Side-chain changes in a minibinder against the CBM2 domain of endoglucanase A

The target is the CBM2 domain of endoglucanase A from Thermobispora bispora.

Target sequence: QPPAGRACEATYALVNQWPGGFQAEVTVKNTGSSPINGWTVQWTLPSGQSITQLWNGDLSTSGSNVTVRNVSWNGNVPAGGSTSFGFLGSGTGQLSSSITCSAS

Starting binder sequence: GGGNSAEDMKEFMEFMEKVKKQLPKHLQKAVEVFMNLAKKHEKRVKHAIKKMKKIMEGLSLSDLIDMFSEFAKMTRKGRAEDFFMTFARSAENQ

Backbone model:
Amino acid sequence: QPPAGRACEATYALVNQWPGGFQAEVTVKNTGSSPINGWTVQWTLPSGQSITQLWNGDLSTSGSNVTVRNVSWNGNVPAGGSTSFGFLGSGTGQLSSSITCSAS
Amino acid sequence: GGGNSAEDMKEFMEFMEKVKKQLPKHLQKAVEVFMNLAKKHEKRVKHAIKKMKKIMEGLSLSDLIDMFSEFAKMTRKGRAEDFFMTFARSAENQ
């Protein structure tokens, strides 16, 4: 059951790329009417891509499935506000799936 | 008190000195690095600096320790600027 008045959207941006590697930033926006007290972002890595370093987020992976949860200092986002995390990856920086956000 | 970017930076630095003194000794250098990055990128973060202070004022000591522990790790990896600019952009969009 979704939380009342809490919602978020995640937006992927490719910050830089070079042969064999890239840097990305994901913005988490509170699209709800209430503050959120935690967020989870999920997507699927395309074939040949890996995440080599991630900051301002708590990364876990299962196969090609990526989950990034907020860290202790960026989980509280007021309504209409945003936060973000960044990462480095190997491969191209293209996404092959939509990126989703769940708010707590 | 009027708000301008020079005054906002001064208030930020004064606040960061208080944070530094509250944190365990092994994290105080990391706070200094963070402060130096704010000065280095002053023009780029001038619209975010007041909000950066406000976000950190809302953090518990435990959260500040976690934040600066992660920043110290990023600094050792040569990625201090990436951490800093991600935080600054996040704050600007609050």
């Amino acid at each position: 059951q979704p939380p009342a008045g809490r919602a978020c959207e995640a937006t992927y941006a490719l910050v830089n790329q070079w042969p064999g590697g890239f840097q990305a930033e994901v913005t988490v926006k509170n699209t709800g009417s209430s503050p959120i007290n935690g967020w989870t972002v999920q997507w699927t890595l395309p074939s040949g891509q890996s995440i080599t370093q991630l900051w301002n987020g708590d990364l876990s992976t299962s196969g090609s499935n990526v989950t990034v949860r907020n860290v202790s200092w960026n989980g509280n986002v007021p309504a209409g506000g945003s936060t973000s995390f960044g990462f480095l990856g190997s491969g191209t920086g293209q996404l092959s799936s939509s990126i989703t956000c769940s708010a707590s | 008190g009027g708000g301008n970017s020079a005054e906002d930076m001064k208030e930020f630095m004064e606040f960061m000195e208080k944070v530094k003194k509250q944190l365990p000794k092994h994290l105080q250098k990391a706070v200094e690095v963070f402060m130096n990055l704010a000065k280095k990128h002053e023009k780029r973060v001038k619209h975010a600096i007041k909000k950066m202070k406000k976000i950190m004022e809302g953090l518990s000591l435990s959260d500040l320790i976690d934040m600066f522990s992660e920043f110290a790790k990023m600094t050792r990896k040569g990625r201090a600027e990436d951490f800093f600019m991600t935080f600054a952009r996040s704050a600007e969009n609050q």

All structures and all effects on binding described here are computed predictions, not laboratory measurements.

1. The first candidate changes aspartate 82 to leucine in helix 4 of the binder, where the aspartate rests against target Trp55. It ranks far higher than the starting design and becomes the current lead. Leu82 packs against target Trp55 and Leu88, and its backbone hydrogen-bonds to Trp55, while binder Met74 and Arg79 gain contacts with target Gln53. A nonpolar side chain probably suits this hydrophobic patch better than a carboxylate, which is costly to remove from water.

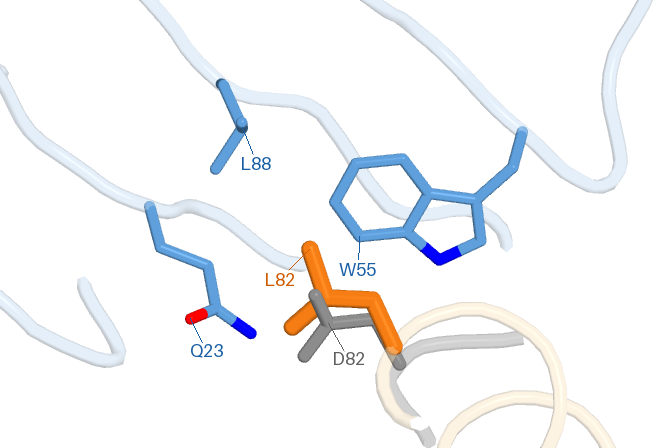
Aspartate 82 (gray) to leucine (orange), with target Gln23, Trp55 and Leu88 in blue. These views use one predicted model apiece and draw its polar contacts as dashes; some don't hold up in repeat predictions, and the text doesn't count them.

2. Two changes are made in helix 4: arginine 79 to glutamine and leucine 82 to tyrosine. Arg79 hydrogen-bonds to target Gln53, Leu82 contacts target Trp55, and both touch target Leu88. The modelled interface deteriorates sharply, and neither change is kept. Gln79 loses the hydrogen bond, whereas Tyr82 retains the leucine's contacts and reaches target Gln23. Either the lost bond or the bulk of the ring could be responsible.

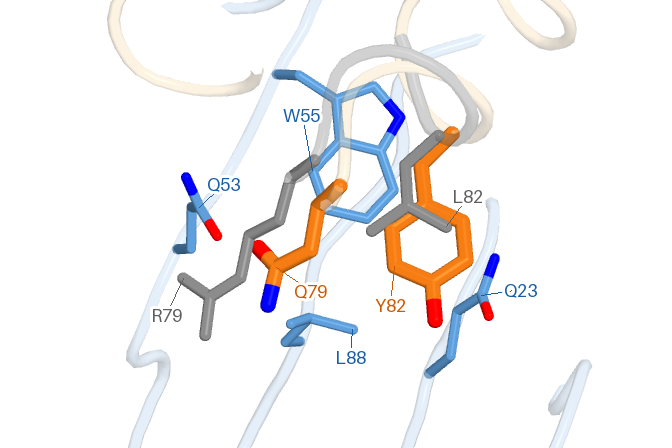
Leucine 82 to tyrosine and arginine 79 to glutamine, with target Gln23, Gln53, Trp55 and Leu88.

3. Glutamate 70 to tyrosine in helix 3 is paired with phenylalanine 83 to alanine in helix 4. Both original residues lie against target Trp73, and Phe83 also meets target Asn56. The candidate ranks far below the current lead. Tyr70 spans target Trp55, Asn56 and Trp73, but Ala83 does not reach Trp73, and binder Leu59 loses that contact too. Poorer packing around this tryptophan is a plausible cause, although the two changes cannot be separated.

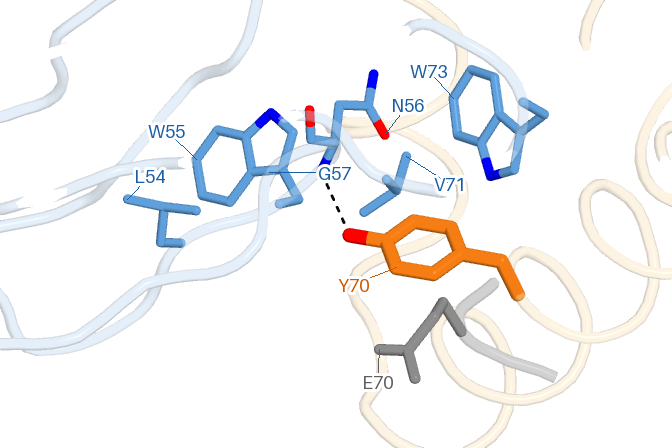
Glutamate 70 to tyrosine, near target Trp55, Asn56 and Trp73.

4. Serine 90, a helix 4 residue that touches target Thr83 and hydrogen-bonds to the backbone of target Ser84, is changed to glutamine. The result ranks lower and is set aside. Gln90 bonds to target Thr83 instead, and binder Thr86 loses its packing against target Asn56 and Phe85. The longer side chain may keep the helix from settling close to the target strand.

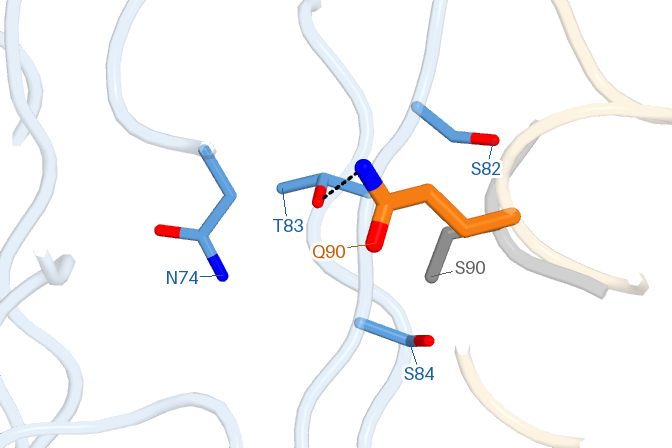
Serine 90 to glutamine, beside target Ser82, Thr83 and Ser84.

5. This candidate combines isoleucine 55 to tyrosine in helix 2 with glutamine 94 to methionine at the C terminus. Binder Ile55 only grazes target Trp73, and Gln94 rests on target Pro78. The modelled interface improves, and both changes are carried forward. Binder Tyr55 packs against target Trp73 and hydrogen-bonds to its backbone, while Met94 meets target Val77. The tyrosine's longer reach or the methionine's nonpolar contact could each contribute.

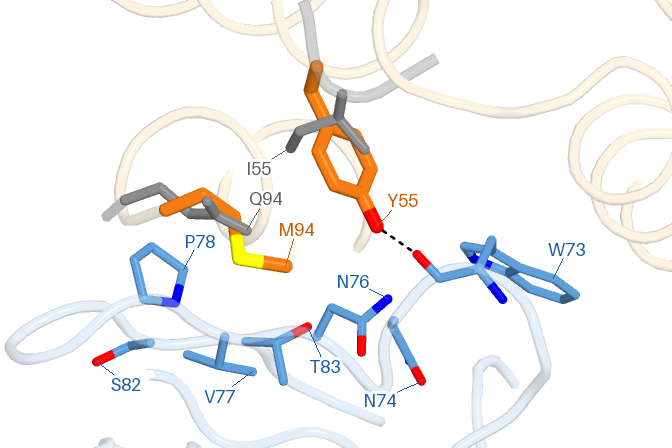
Isoleucine 55 to tyrosine and glutamine 94 to methionine, with target Trp73, Val77 and Pro78.

6. Helix 3 receives aspartate 63 to glutamine and arginine 76 to glutamate. Asp63 touches target Ser72 and Trp73, whereas binder Arg76 has no consistent partner on the target. Ranking slightly higher, this candidate becomes the current lead. Gln63 hydrogen-bonds to the backbone of target Ser72, and Glu76 still makes no regular contact. The new bond may explain the small gain, though an effect of the altered charges cannot be excluded.

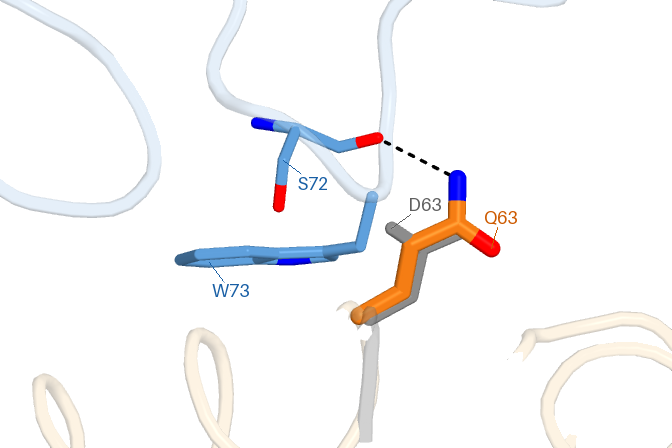
Aspartate 63 to glutamine, beside target Ser72 and Trp73.

7. Methionine 94 to threonine alters the terminal residue, which in the current lead lies across target Val77 and Pro78. The modelled interface deteriorates, so methionine stays. Thr94 merely brushes target Ser82, and binder Met74, Leu82 and Thr86 lose contacts, although others appear elsewhere. A short, branched side chain may lack the reach to hold this end of the binder against the target.

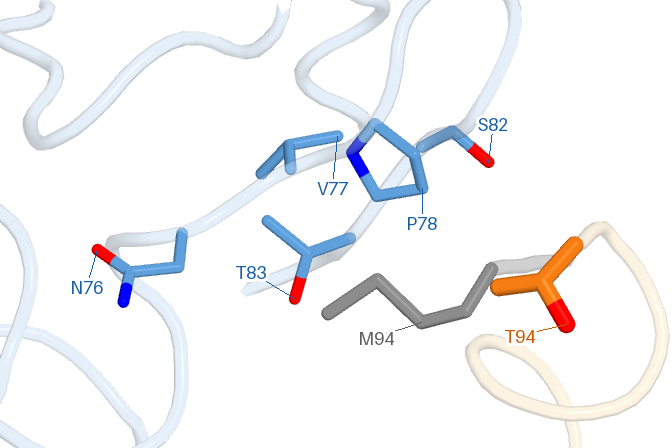
Methionine 94 to threonine, with target Val77, Pro78 and Ser82.

8. Methionine 94 to glutamine restores the starting residue in place of the side chain that covers target Val77 and Pro78. The ranking is essentially unchanged, and the current lead is retained. Gln94 hydrogen-bonds to the backbone of target Ser82, apparently compensating for the lost packing. This suggests that binder Tyr55 supplies most of the gain in candidate 5.

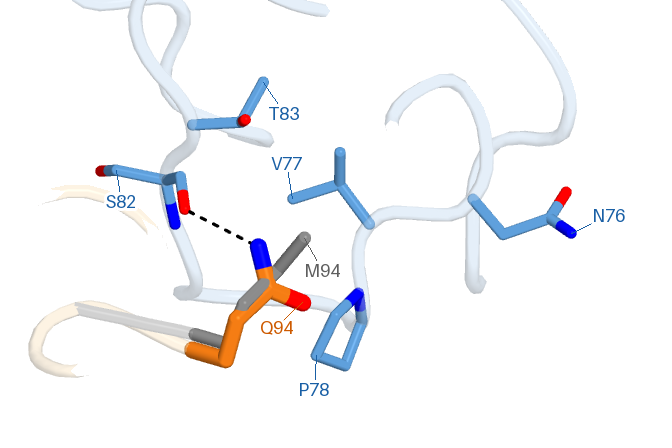
Methionine 94 to glutamine, with target Val77, Pro78 and Ser82.

9. Glutamate 70 to tyrosine is now combined with arginine 89 to asparagine in helix 4. Glu70 touches target Trp73 and hydrogen-bonds to the backbone of target Asn56, and Arg89 forms a salt bridge with target Glu25. The pair ranks far lower. The binder cannot be placed reliably, so its new contacts are unknown. Asparagine cannot form the salt bridge, but Tyr70, shared with candidate 3, may also be at fault.

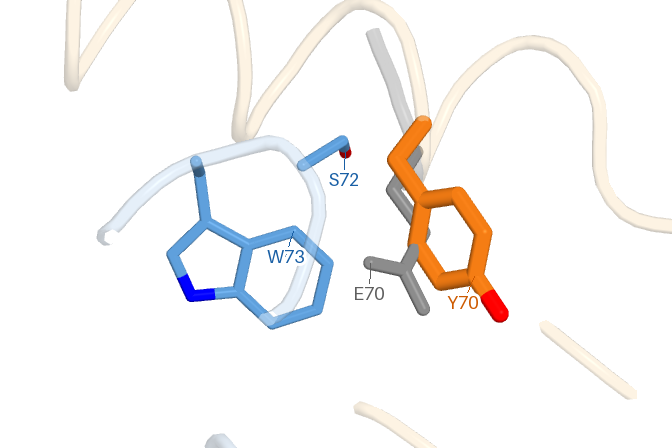
Glutamate 70 to tyrosine, with target Ser72 and Trp73 and the previous binder overlaid on the new pose.

10. In helix 3, methionine 67 to leucine replaces a side chain that leans on target Trp73. The candidate ranks about level with the current lead and is not adopted. Leu67 keeps the tryptophan contact, with some contacts gained and lost elsewhere. An aliphatic residue of similar size seems to serve equally well here.

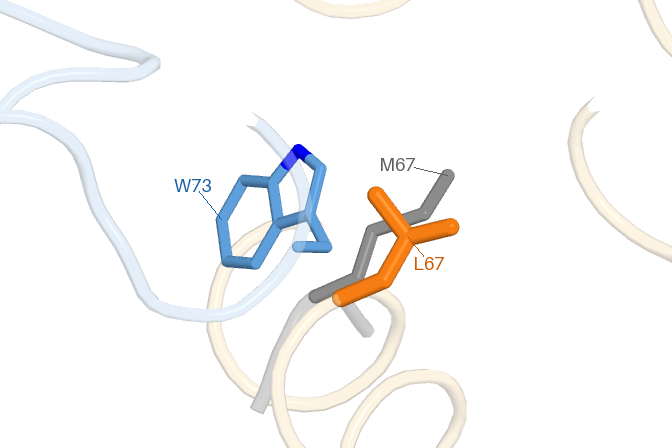
Methionine 67 to leucine, beside target Trp73.

11. The changes are methionine 74 to leucine in helix 3 and threonine 86 to tryptophan in helix 4. Met74 contacts target Gln53 and Trp55; Thr86 hydrogen-bonds to target Trp55 and nestles among that residue, Asn56, Ser84 and Phe85. A large deterioration of the modelled interface follows. Leu74 keeps the methionine's partners, but the binder shifts: Trp86 bonds to target Asn56 and lies against Trp73, and binder Arg79 loses contacts with target Gln53 and Leu88. The indole is probably too large for the threonine's site, although its effect is not isolated.

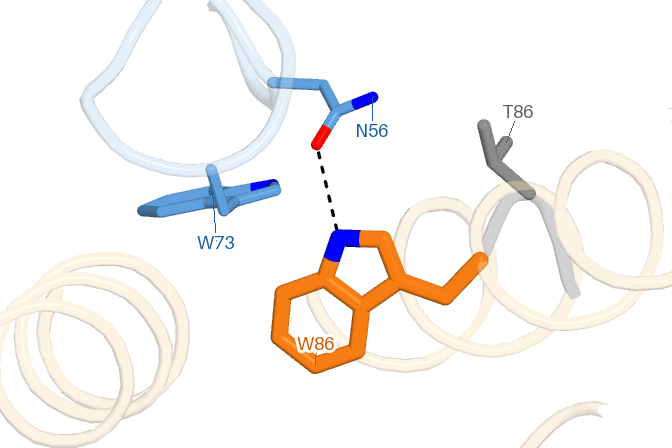
Threonine 86 to tryptophan, with target Asn56 and Trp73 and the previous binder overlaid on the new pose.

12. Glutamate 70, which bonds to the backbone of target Asn56 and touches target Trp73, is changed to tryptophan. This candidate ranks lower. Trp70 contacts target Trp55, Val71 and Trp73, but the bond to Asn56 disappears, as does that between binder Arg79 and target Gln53. The added aromatic surface apparently does not repay the lost polar contacts.

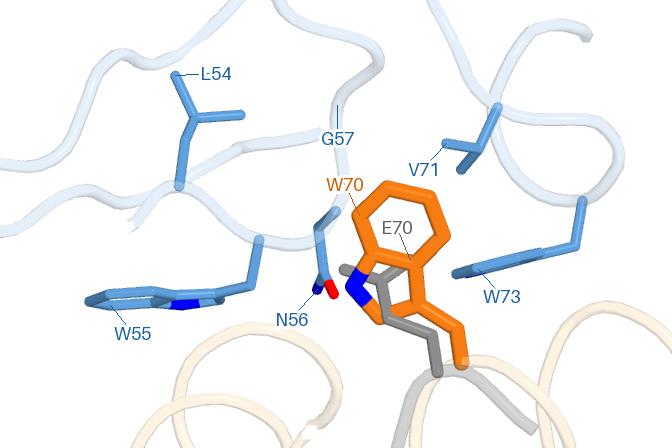
Glutamate 70 to tryptophan, among target Trp55, Asn56, Val71 and Trp73.

13. Glutamine 63 to aspartate and methionine 94 to glutamine both restore starting residues. Gln63 bonds to the backbone of target Ser72, and Met94 covers target Val77 and Pro78. The candidate falls far below the current lead, and no dependable arrangement of the complex emerges. Because Gln94 alone is neutral, suspicion falls on Asp63 or the combination. Earlier leads carry both residues, however, and the contacts do not explain so large a drop.

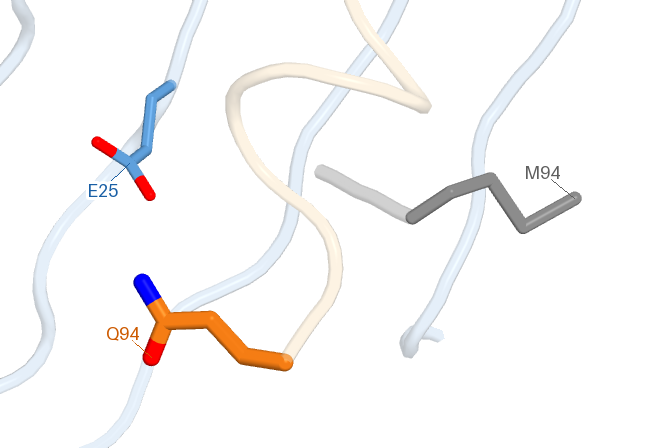
Methionine 94 to glutamine, with target Glu25 and the previous binder overlaid on the new pose.

14. Aspartate 66 to histidine changes a helix 3 residue that hydrogen-bonds to target Ser72 and touches target Trp73. The modelled interface deteriorates greatly. His66 preserves both interactions, but farther away binder Met74, Leu82 and Thr86 lose packing against target Gln53, Leu88 and Asn56, respectively. The local contacts do not account for the outcome; the larger ring or the loss of negative charge may matter.

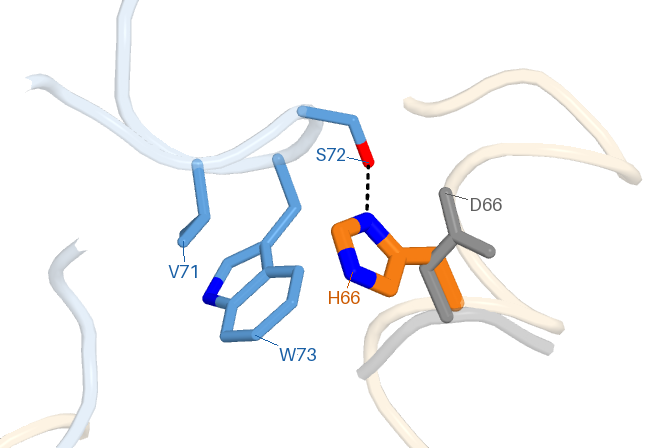
Aspartate 66 to histidine, beside target Val71, Ser72 and Trp73.

15. Methionine 74 to tyrosine accompanies threonine 86 to isoleucine. Met74 lies against target Gln53 and Trp55, and Thr86 hydrogen-bonds to the same tryptophan. The candidate ranks far lower, with its position on the target left uncertain. Isoleucine keeps threonine's branching but is larger and lacks the hydroxyl, a possible cause, though the ring at binder position 74 could also interfere.

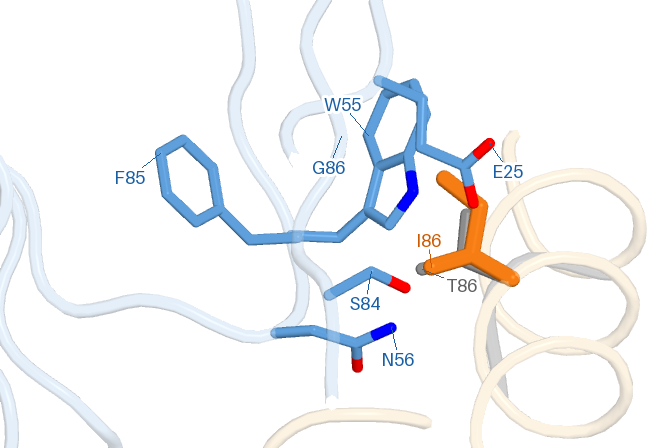
Threonine 86 to isoleucine, with target Trp55, Asn56, Ser84 and Phe85.

16. Methionine 67, in contact with target Trp73, is changed to tryptophan. The ranking drops steeply, and the prediction offers no trustworthy placement of the binder. Since leucine is tolerated here, the likely problem is size: an indole may crowd target Trp73 or the binder's own helices.

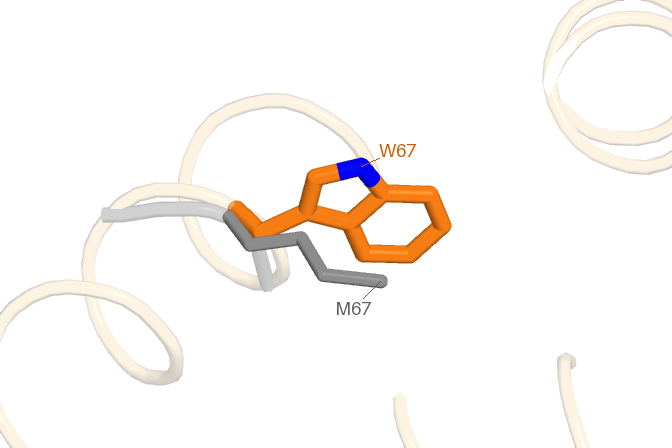
Methionine 67 to tryptophan, with the previous binder overlaid on the new pose and no target residue near enough to draw.

17. Helix 4 receives threonine 86 to leucine and asparagine 93 to threonine. Thr86 hydrogen-bonds to target Trp55, and Asn93 forms a backbone-to-backbone hydrogen bond with target Ser82. This combination ranks far lower and yields no reliable contacts. A backbone bond does not in principle require asparagine, so position 86 is the likelier source, but this pair alone cannot establish that.

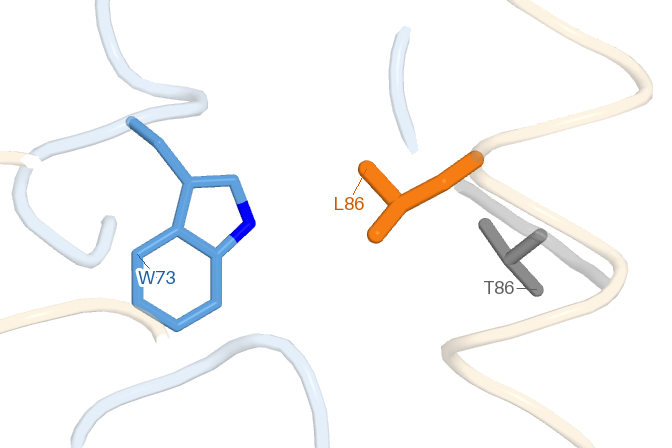
Threonine 86 to leucine, with target Trp73 and the previous binder overlaid on the new pose.

18. Threonine 86 to asparagine is paired with methionine 94 to glutamine. Thr86 sits among target Trp55, Asn56, Ser84 and Phe85, and Met94 on target Val77 and Pro78. The modelled interface deteriorates severely. Asn86 hydrogen-bonds to target Glu25, Asn56 and Ser84 but not to Trp55, which also loses its bond with the backbone of binder Leu82. Gln94 behaves as in the neutral candidate 8, implicating Asn86. Additional polar contacts seem unable to replace threonine's fit against target Trp55.

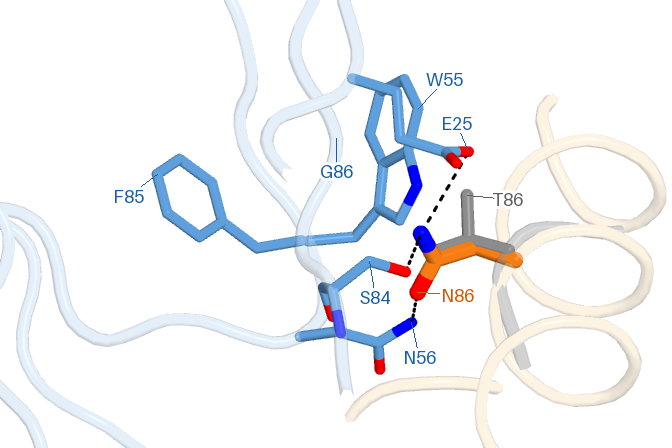
Threonine 86 to asparagine, with target Glu25, Trp55, Asn56, Ser84 and Phe85.

19. Threonine 86 to leucine is made alone, replacing the residue that bonds to target Trp55 and touches target Asn56, Ser84 and Phe85. The candidate ranks far below the current lead, and its docking is unresolved. This change is therefore enough to produce a drop like that of candidate 17. Every replacement tried here is consistent with a site that needs a small side chain with a well-placed hydroxyl.

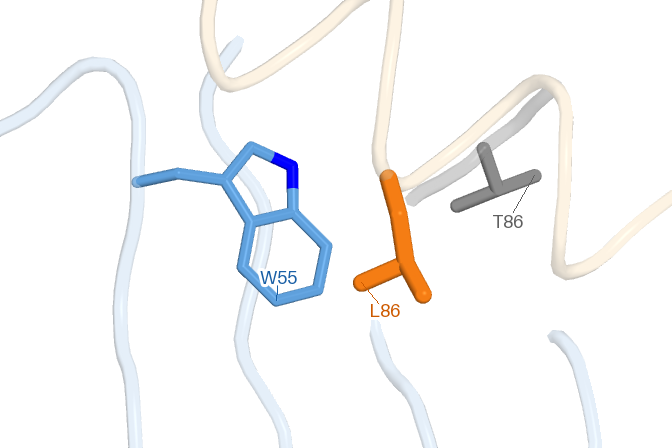
Threonine 86 to leucine, with target Trp55 and the previous binder overlaid on the new pose.

The best design overall is candidate 6, which ranks far higher than the start and has a confidently predicted interface. It carries isoleucine 55 to tyrosine, aspartate 63 to glutamine, arginine 76 to glutamate, aspartate 82 to leucine and glutamine 94 to methionine.

Final binder sequence: GGGNSAEDMKEFMEFMEKVKKQLPKHLQKAVEVFMNLAKKHEKRVKHAIKKMKKYMEGLSLSQLIDMFSEFAKMTEKGRAELFFMTFARSAENM

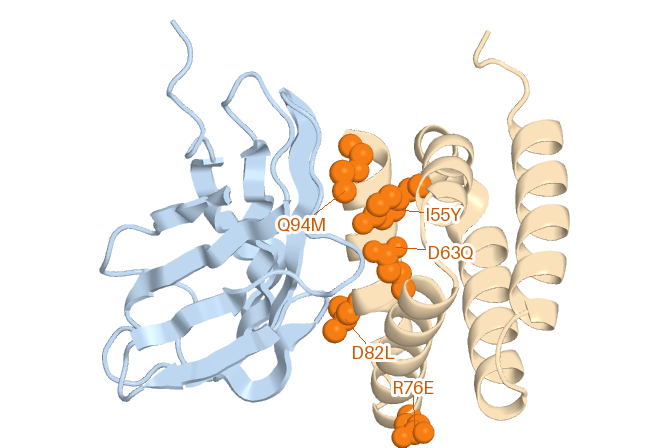
The final complex, with the target in pale blue, the binder in pale orange and side chains that differ from the start as orange spheres.

The predictions favor a binder that fits closely around two target tryptophans, Trp55 and Trp73. At target Trp55, they favor a medium-sized nonpolar residue at binder position 82, where leucine also reaches target Leu88, and a hydrogen-bonding threonine at position 86. On either side, the best design places Met74 and Arg79 against target Gln53, Arg89 in a salt bridge with target Glu25, and the small Ser90 against the backbone of target Ser84. Of these flanking residues, only Ser90 is tested alone.

Around target Trp73, the favored arrangement combines nonpolar packing from binder Leu59, Phe83 and methionine or leucine at position 67 with a rim of hydrogen bonds. Binder Tyr55, Gln63 and Glu70 bond to the target backbone, and Asp66 to target Ser72. Binder position 94 accepts a long, flexible methionine or glutamine more readily than threonine. The predictions disfavor replacing binder Thr86, returning a carboxylate to position 82, lengthening Ser90, or introducing rings at positions 66, 67 and 70, even where the new side chain touches more of the target.